A binder for this site on ParB, a chromosome partitioning protein from Pseudomonadota, faces a mixed chemical problem. Charges of both signs lie among prolines, aliphatic side chains and aromatic rings, so the binder must cover nonpolar surface without stranding polar groups away from water.

The target sequence is: MPIDPTVLAEARALVAKAGMAGFVPAGAAPASADGQPVAIALIDPVVRSPGTPNFDKPDPDRPGVMRSASILAALREGAPLPPLLLFQRAGEQRYELREGFHRFHLCAALGYTHVPATVTDWKPGEY

The starting minibinder, 63 residues long, is: MKKEKFAAEADRNFDGTFEVEVWDKDGEVVLREVKVKSFEEALQIAMDFLVEKGYDPNNLEIQ

Backbone model:
């Protein structure tokens, strides 16, 4: 599934609000302390449930600051991002995004071609 | 079990822990845990929350 253009437009608006509309990635992926670079083009993000905001979560460590703002500040400064979690079915080239919705879309909005990620074998299932 | 649908999202923090939120059909957050050690534990917390409240955990959409 390609990136939802509405979500990408929201991410681009946040990039502009942060003063980063002129940002140029220094490499294919942002810095990470862990994980492997994975092409954004190979990752299928989840579609949000109706009524769920895309970028409206506070940073639990910085009162009054949104997670999106903390992520953008780290990207501006070249500080490492935590890796995303992806799922890959056996024998397939593509990945499903399991965690990292904010980092995925903000990195895409900044013009990165890759994101730092690790692969998990967790899959949605019957409980 | 009750049939209402819920959604959950786990988000990794910069320190490597996870935040998990669960929200109801109207988009209201009904559970938030901010420093969970793993992705799997975060999702287990969300499922346990639904079961404790008498909801079917299969109605939880993972975002």
């Amino acid at each position: 599934m390609p990136i939802d253009p509405t979500v990408l437009a929201e991410a681009r608006a946040l990039v502009a609000k942060a003063g980063m509309a002129g940002f140029v990635p220094a490499g294919a992926a942002p810095a990470s302390a862990d994980g492997q670079p994975v092409a954004i083009a190979l990752i299928d993000p989840v579609v949000r449930s109706p009524g769920t905001p895309n970028f409206d979560k506070p940073d639990p460590d910085r009162p009054g600051v949104m997670r999106s703002a903390s992520i953008l500040a780290a990207l501006r400064e070249g500080a490492p991002l935590p890796p995303l979690l992806l799922f890959q079915r056996a024998g397939e080239q593509r990945y499903e995004l399991r965690e990292g919705f904010h980092r995925f879309h903000l990195c895409a909005a900044l013009g990165y071609t890759h994101v730092p990620a690790t692969v998990t074998d967790w899959k949605p299932g019957e409980y | 079990m009750k049939k209402e649908k819920f959604a959950a999202e786990a988000d990794r923090n910069f320190d490597g822990t996870f935040e998990v939120e669960v929200w109801d059909k109207d988009g209201e957050v009904v559970l938030r845990e901010v420093k969970v050690k793993s992705f799997e534990e975060a999702l287990q917390i969300a499922m346990d929350f639904l079961v404790e409240k008498g909801y079917d955990p299969n109605n939880l959409e993972i975002q």

All structures and binding effects here are inferred by computation, not observed. Each variant is compared with the parent sequence, the best design so far, and its mutations are carried forward only if it improves on that parent.

The mutation D11H is predicted to destabilize the complex. In the binder's first strand, Asp11 forms a salt bridge with target Lys57 and lies against Arg67, near Glu99. Histidine keeps only the Arg67 contact. An attraction and a repulsion disappear together, so the cause is uncertain.

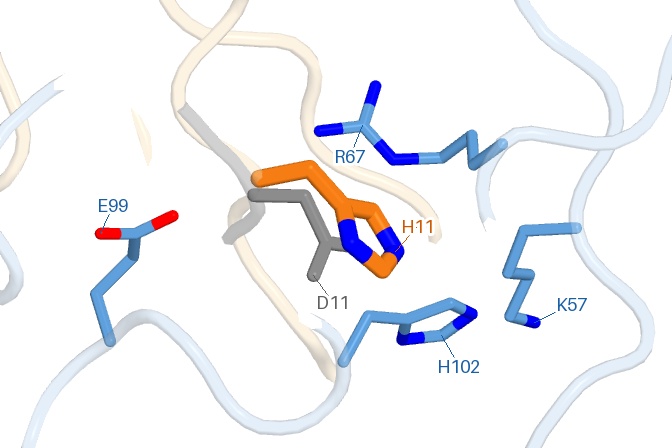
D11H beside target Lys57, Arg67 and Glu99, with the old side chain gray, the new one orange and target residues blue. The close-ups each come from a single predicted structure, whose polar contacts are dashed; the description keeps to bonds found in a majority of the models.

Variant A7L+D11Q+F39R+L43D is modelled as affinity-lowering. Binder Leu7 reaches target Thr52, and Gln11 hydrogen-bonds to target Arg67 and His102. In the binder's helix, however, Arg39 loses phenylalanine's packing with target Glu99 and Trp122, while Asp43 puts a charge against that tryptophan. Poorer nonpolar cover may outweigh the new bonds.

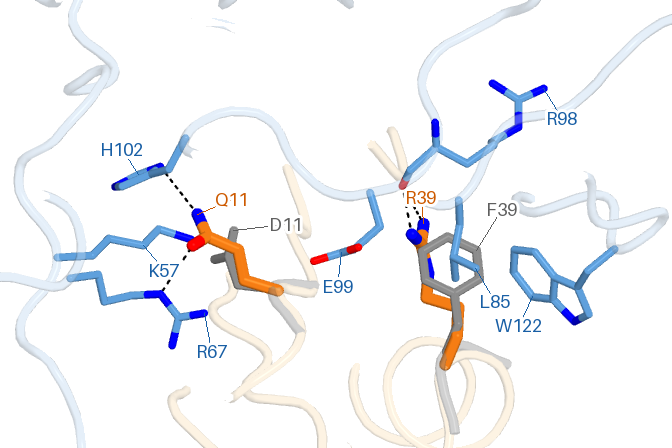
D11Q and F39R with target Arg67, Leu85, His102 and Trp122.

Next to the parent sequence, R12S+E19L+R32E+F39H is predicted to bind far worse. Binder Ser12 loses arginine's contacts with target Pro82 and Pro83, Leu19 cannot form a salt bridge with target Arg67, and His39 misses target Trp122. Any of these losses could contribute.

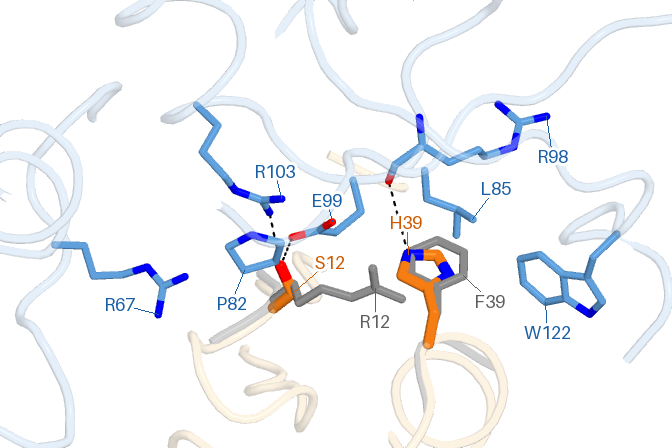
R12S and F39H with target Pro82, Leu85, Glu99 and Trp122.

Swapped into the parent sequence, R12L impairs predicted binding. This first-strand position keeps its backbone hydrogen bonds to target Arg67 and Glu99, but leucine cannot reproduce arginine's bond to the target's Pro83 backbone. It rests against target Pro82 and Arg103, a partly polar setting that may suit a hydrocarbon poorly.

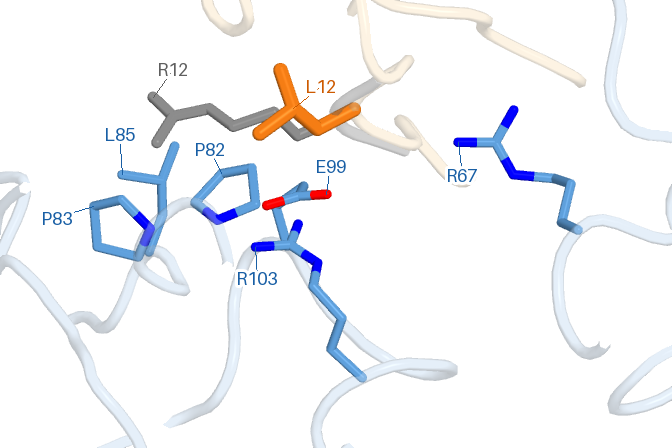
R12L with target Pro82, Pro83 and Arg103.

For F14T, the prediction is weaker binding. Phe14 extends from a binder loop into a largely nonpolar pocket formed by target Ser70, Ile71, Ala74, Leu81 and Pro82. The small, polar threonine loses all these contacts, probably forfeiting the benefit of burying the ring.

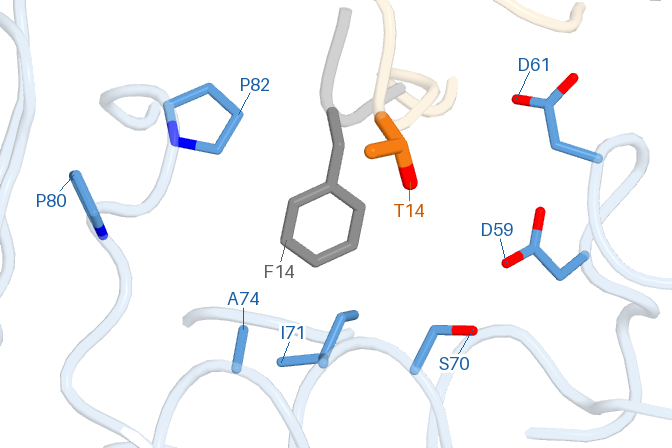
F14T with target Ser70, Ile71, Ala74 and Pro82.

The computed outcome of R12F is a less stable complex. Like leucine, phenylalanine preserves the backbone bonds and touches target Pro82 and Arg103, but offers target Pro83 no hydrogen bond. A larger nonpolar surface apparently does not compensate.

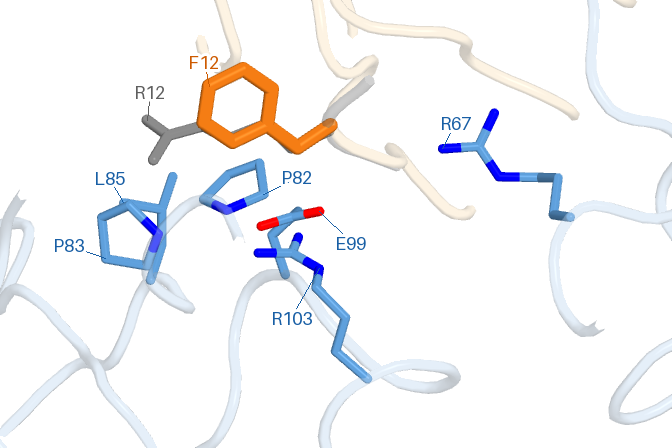
R12F with target Pro82, Pro83 and Arg103.

Variant D11N+E21Y+F39K+N58F is predicted to lower affinity sharply. The binder cannot be placed reliably, so its new contacts are unknown. Removing two carboxylates that pair with target Lys57 while replacing binder Phe39 with a charged residue is a plausible cause.

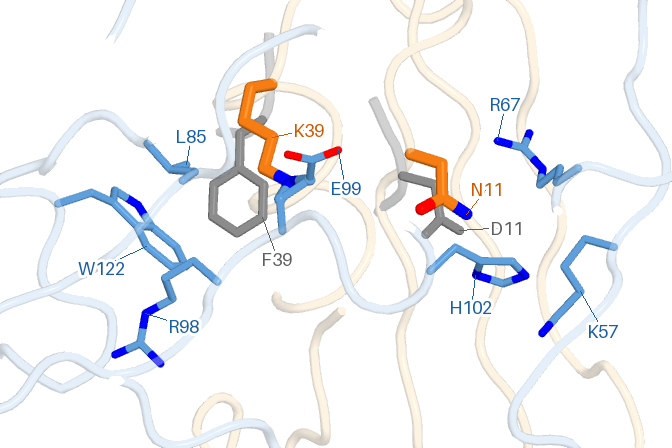
F39K and D11N with target Lys57, Arg67, Leu85 and Trp122.

Compared with the parent sequence, E9Q+R12Y+E40V+N58W is expected to bind worse. Binder Trp58 gains packing along target Gly125, Glu126 and Tyr127. Meanwhile, Gln9 trades salt bridges with target Arg48 and Lys57 for neutral hydrogen bonds, and Tyr12 loses the bond to target Pro83. The polar losses may outweigh the added surface.

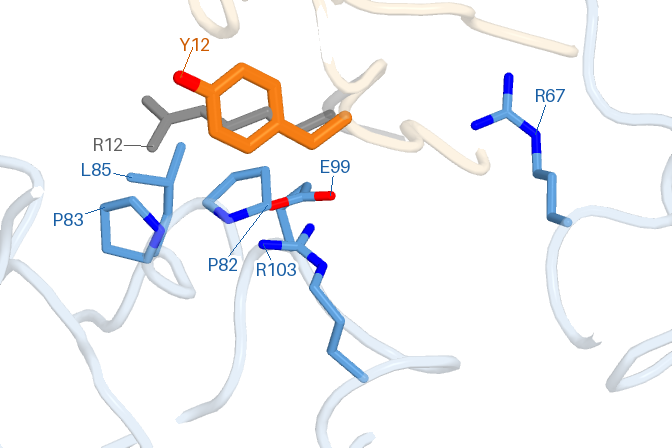
R12Y, one of the combined mutations, with target Pro82, Pro83 and Arg103.

Introduced into the parent sequence, E21D leaves predicted binding about the same and is not kept. The shorter side chain, on the binder's second strand, still forms a salt bridge with target Lys57, whose flexibility probably absorbs the difference in reach.

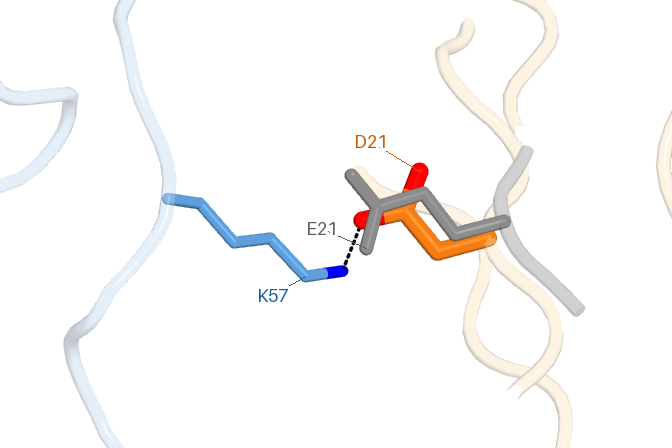
E21D with target Lys57.

With F14A+L60H+E61S+Q63K, modelled binding is far weaker. Binder Ala14 all but vacates the nonpolar pocket. At the binder's C-terminal end, hydrogen bonds to target Ser49 disappear and Lys63 brings a like charge near target Arg48. A new contact between binder His60 and target Tyr127 appears insufficient to offset these changes.

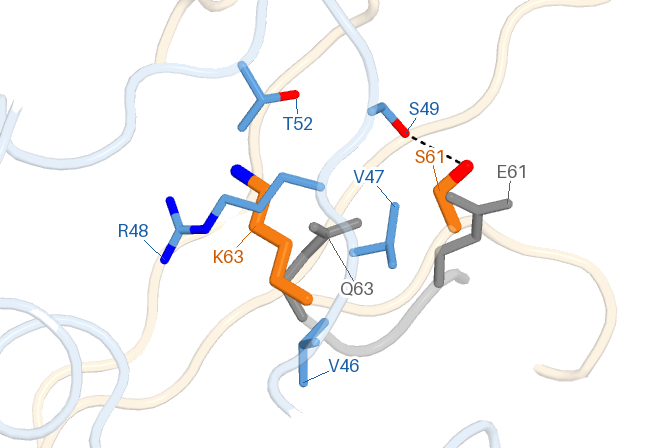
Q63K and E61S with target Arg48 and Ser49.

The mutation F14Y destabilizes the modelled complex. Tyrosine adds only a hydroxyl, yet it loses target Ser70, Ile71 and Leu81, retaining Ala74 and Pro82. The pocket may lack the room or the polar partner that a buried hydroxyl requires.

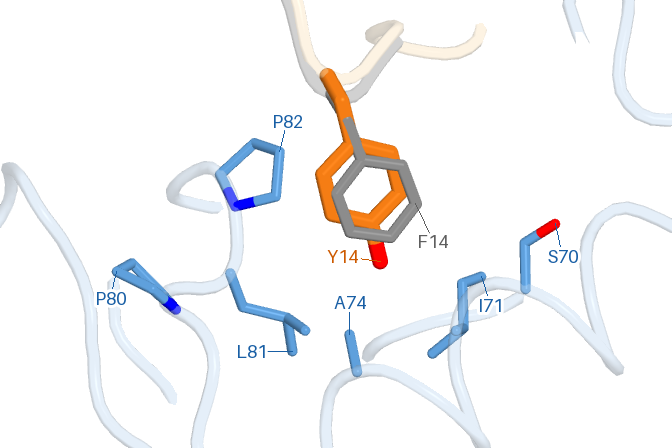
F14Y with target Ser70, Ile71, Ala74, Leu81 and Pro82.

Variant R12Y is computed to be affinity-lowering. Tyrosine keeps the backbone bonds and lies against target Pro82 and Glu99, but its hydroxyl does not replace the bond to Pro83. A mostly hydrophobic side chain again seems a poor match here.

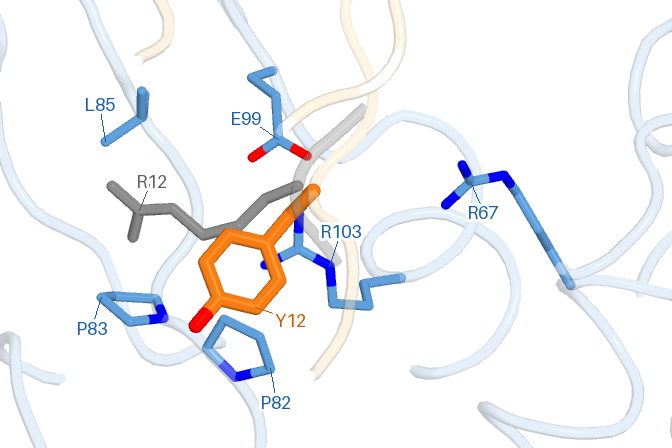
R12Y alone with target Pro82, Pro83 and Glu99.

Relative to the parent sequence, E19F+E21R+P57A+E61R is predicted to bind far worse, and no dependable arrangement of the complex emerges. In the parent, binder Glu19 and Glu21 pair with target Arg67 and Lys57. Removing acids and adding arginines opposite these basic residues probably spoils the charge match.

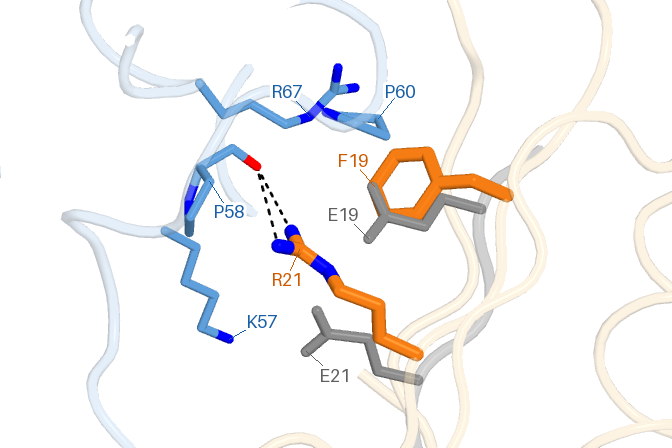
E19F and E21R with target Lys57, Pro60 and Arg67.

Placed in the parent sequence, L43M boosts predicted binding and is carried forward. Both side chains reach from the binder's helix to target Trp122, but flexible methionine, with its polarizable sulfur, may fit the indole ring better. Binder Glu40 also gains a hydrogen bond to target Thr120, and binder Arg12 adds packing with target Pro83.

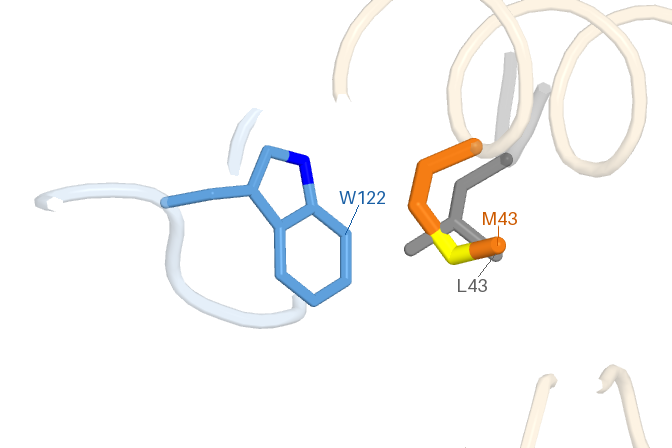
L43M with target Trp122.

For N13Y+F39L+E40L+M43F, the prediction is much weaker binding than the new parent's. Binder Tyr13 and Leu40 lose hydrogen bonds to target Arg67 and Thr120, respectively. Leu39 no longer reaches target Arg98 or Trp122, although binder Phe43 still touches the tryptophan. The separate costs cannot be resolved.

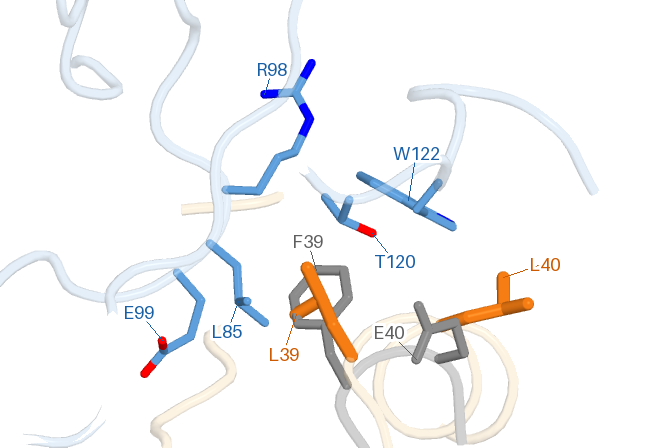
F39L and E40L with target Leu85, Arg98, Thr120 and Trp122.

The mutation D26N leaves the computed stability of the complex essentially unchanged and is not retained. Neither residue at this binder loop position makes lasting contact with the target, which probably explains the tolerance.

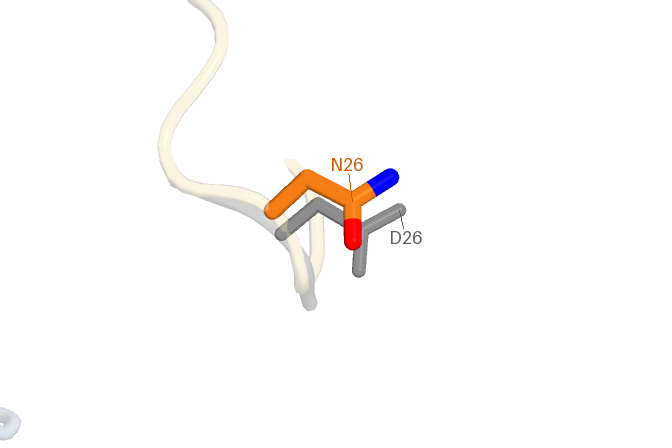
D26N, with no target residue close enough to be drawn.

Variant F6H+V29T+Q44R+V51F is modelled as affinity-enhancing and becomes the parent sequence. Binder His6, Thr29 and Arg44 make no persistent target contact, while Phe51 replaces valine in the helix with a broader surface against target Tyr127. Binder Asp48 now also touches that tyrosine, and binder Asn58 hydrogen-bonds to its backbone. Better enclosure of the target's terminal residue is a reasonable explanation, though no single mutation can be credited.

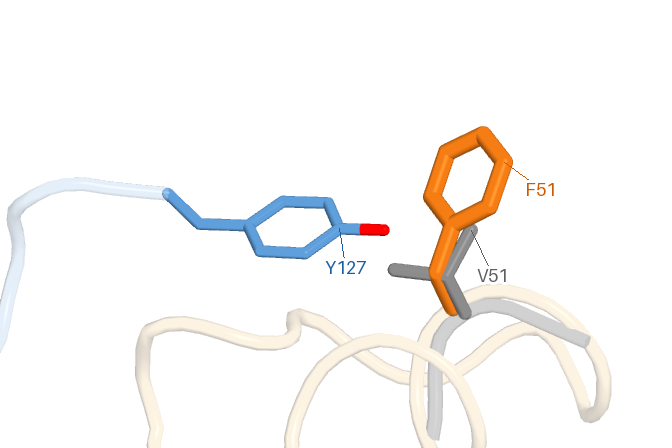
V51F with target Tyr127.

Next to this parent sequence, R12H is predicted to bind about equally well, so arginine stays. Histidine keeps the packing with target Pro82 and the backbone bond to Glu99, but loses the bonds to Arg67 and Pro83. Those bonds thus seem dispensable in this background, and a polar side chain may matter more than either one.

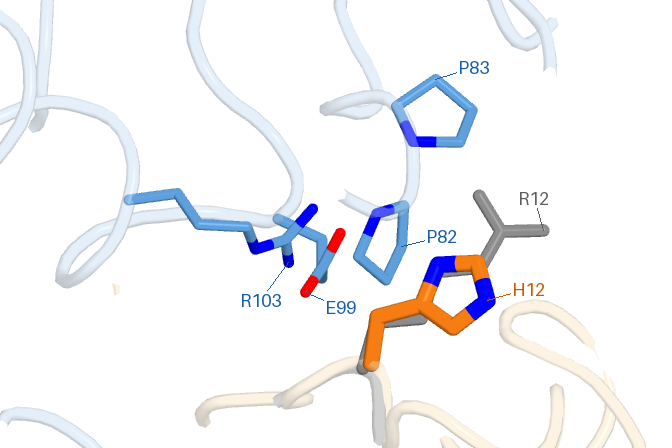
R12H with target Pro82, Pro83, Glu99 and Arg103.

Swapped into the parent sequence, D11R does not appreciably alter predicted binding and is not kept. Arginine lies against the like-charged target Lys57 and Arg67, and binder positions 9 and 11 both lose their salt bridges to that lysine. The contacts do not explain why this reversal is tolerated when histidine, in an earlier parent, is not.

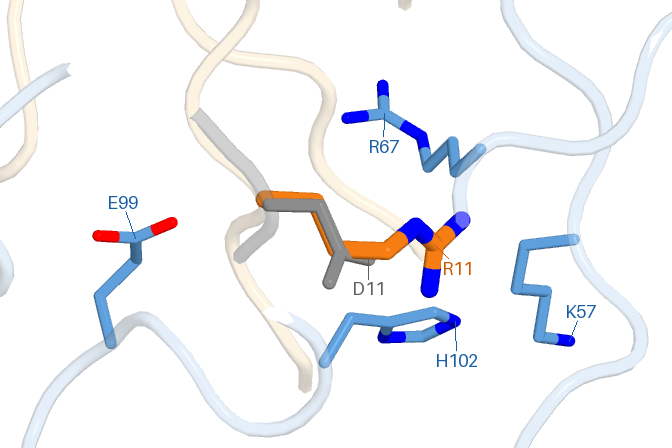
D11R with target Lys57, Arg67, Glu99 and His102.

The best design overall carries F6H+V29T+L43M+Q44R+V51F. Its interface is modelled with confidence, and it is predicted to bind far better than the starting design. Its sequence is: MKKEKHAAEADRNFDGTFEVEVWDKDGETVLREVKVKSFEEAMRIAMDFLFEKGYDPNNLEIQ

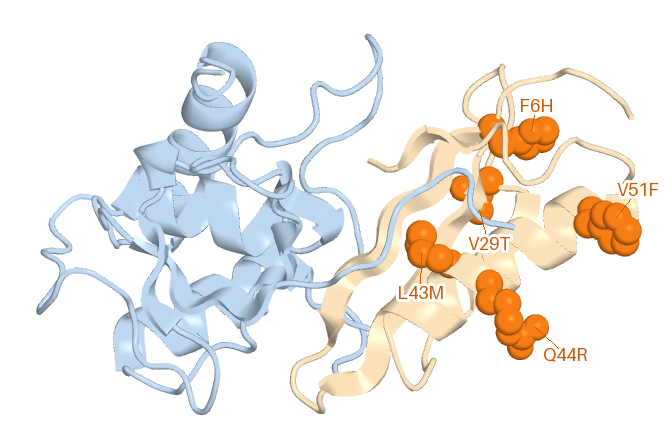
The whole final complex, with the target pale blue, the binder pale orange and side chains that differ from the start as orange spheres.

The predictions favor a binder that covers the target's nonpolar patches with closely fitted side chains. Binder Phe14 fills the pocket around target Ile71 and Leu81, where both threonine and tyrosine fare worse. Binder Phe39 spans target Leu85 and Trp122, Met43 adds cover on that tryptophan, and Phe51 joins binder Met47 and Pro57 against target Tyr127. Support for methionine at binder position 43 comes from a single mutation, whereas support for the rings at 39 and 51 comes only from combinations.

Around these patches, the predictions favor polar partners. Binder position 12 bonds through its backbone to target Glu99 and does best with arginine or histidine. Acids at binder positions 9, 19 and 21 meet target Arg48, Lys57 and Arg67, with either acid serving at 21, while the charge at 11 appears negotiable. The changes to avoid are shrinking or hydroxylating binder Phe14, placing a hydrophobic residue at 12 and, on the less direct evidence of combined mutations, introducing charges at 39 and 43 or removing several interface acids at once.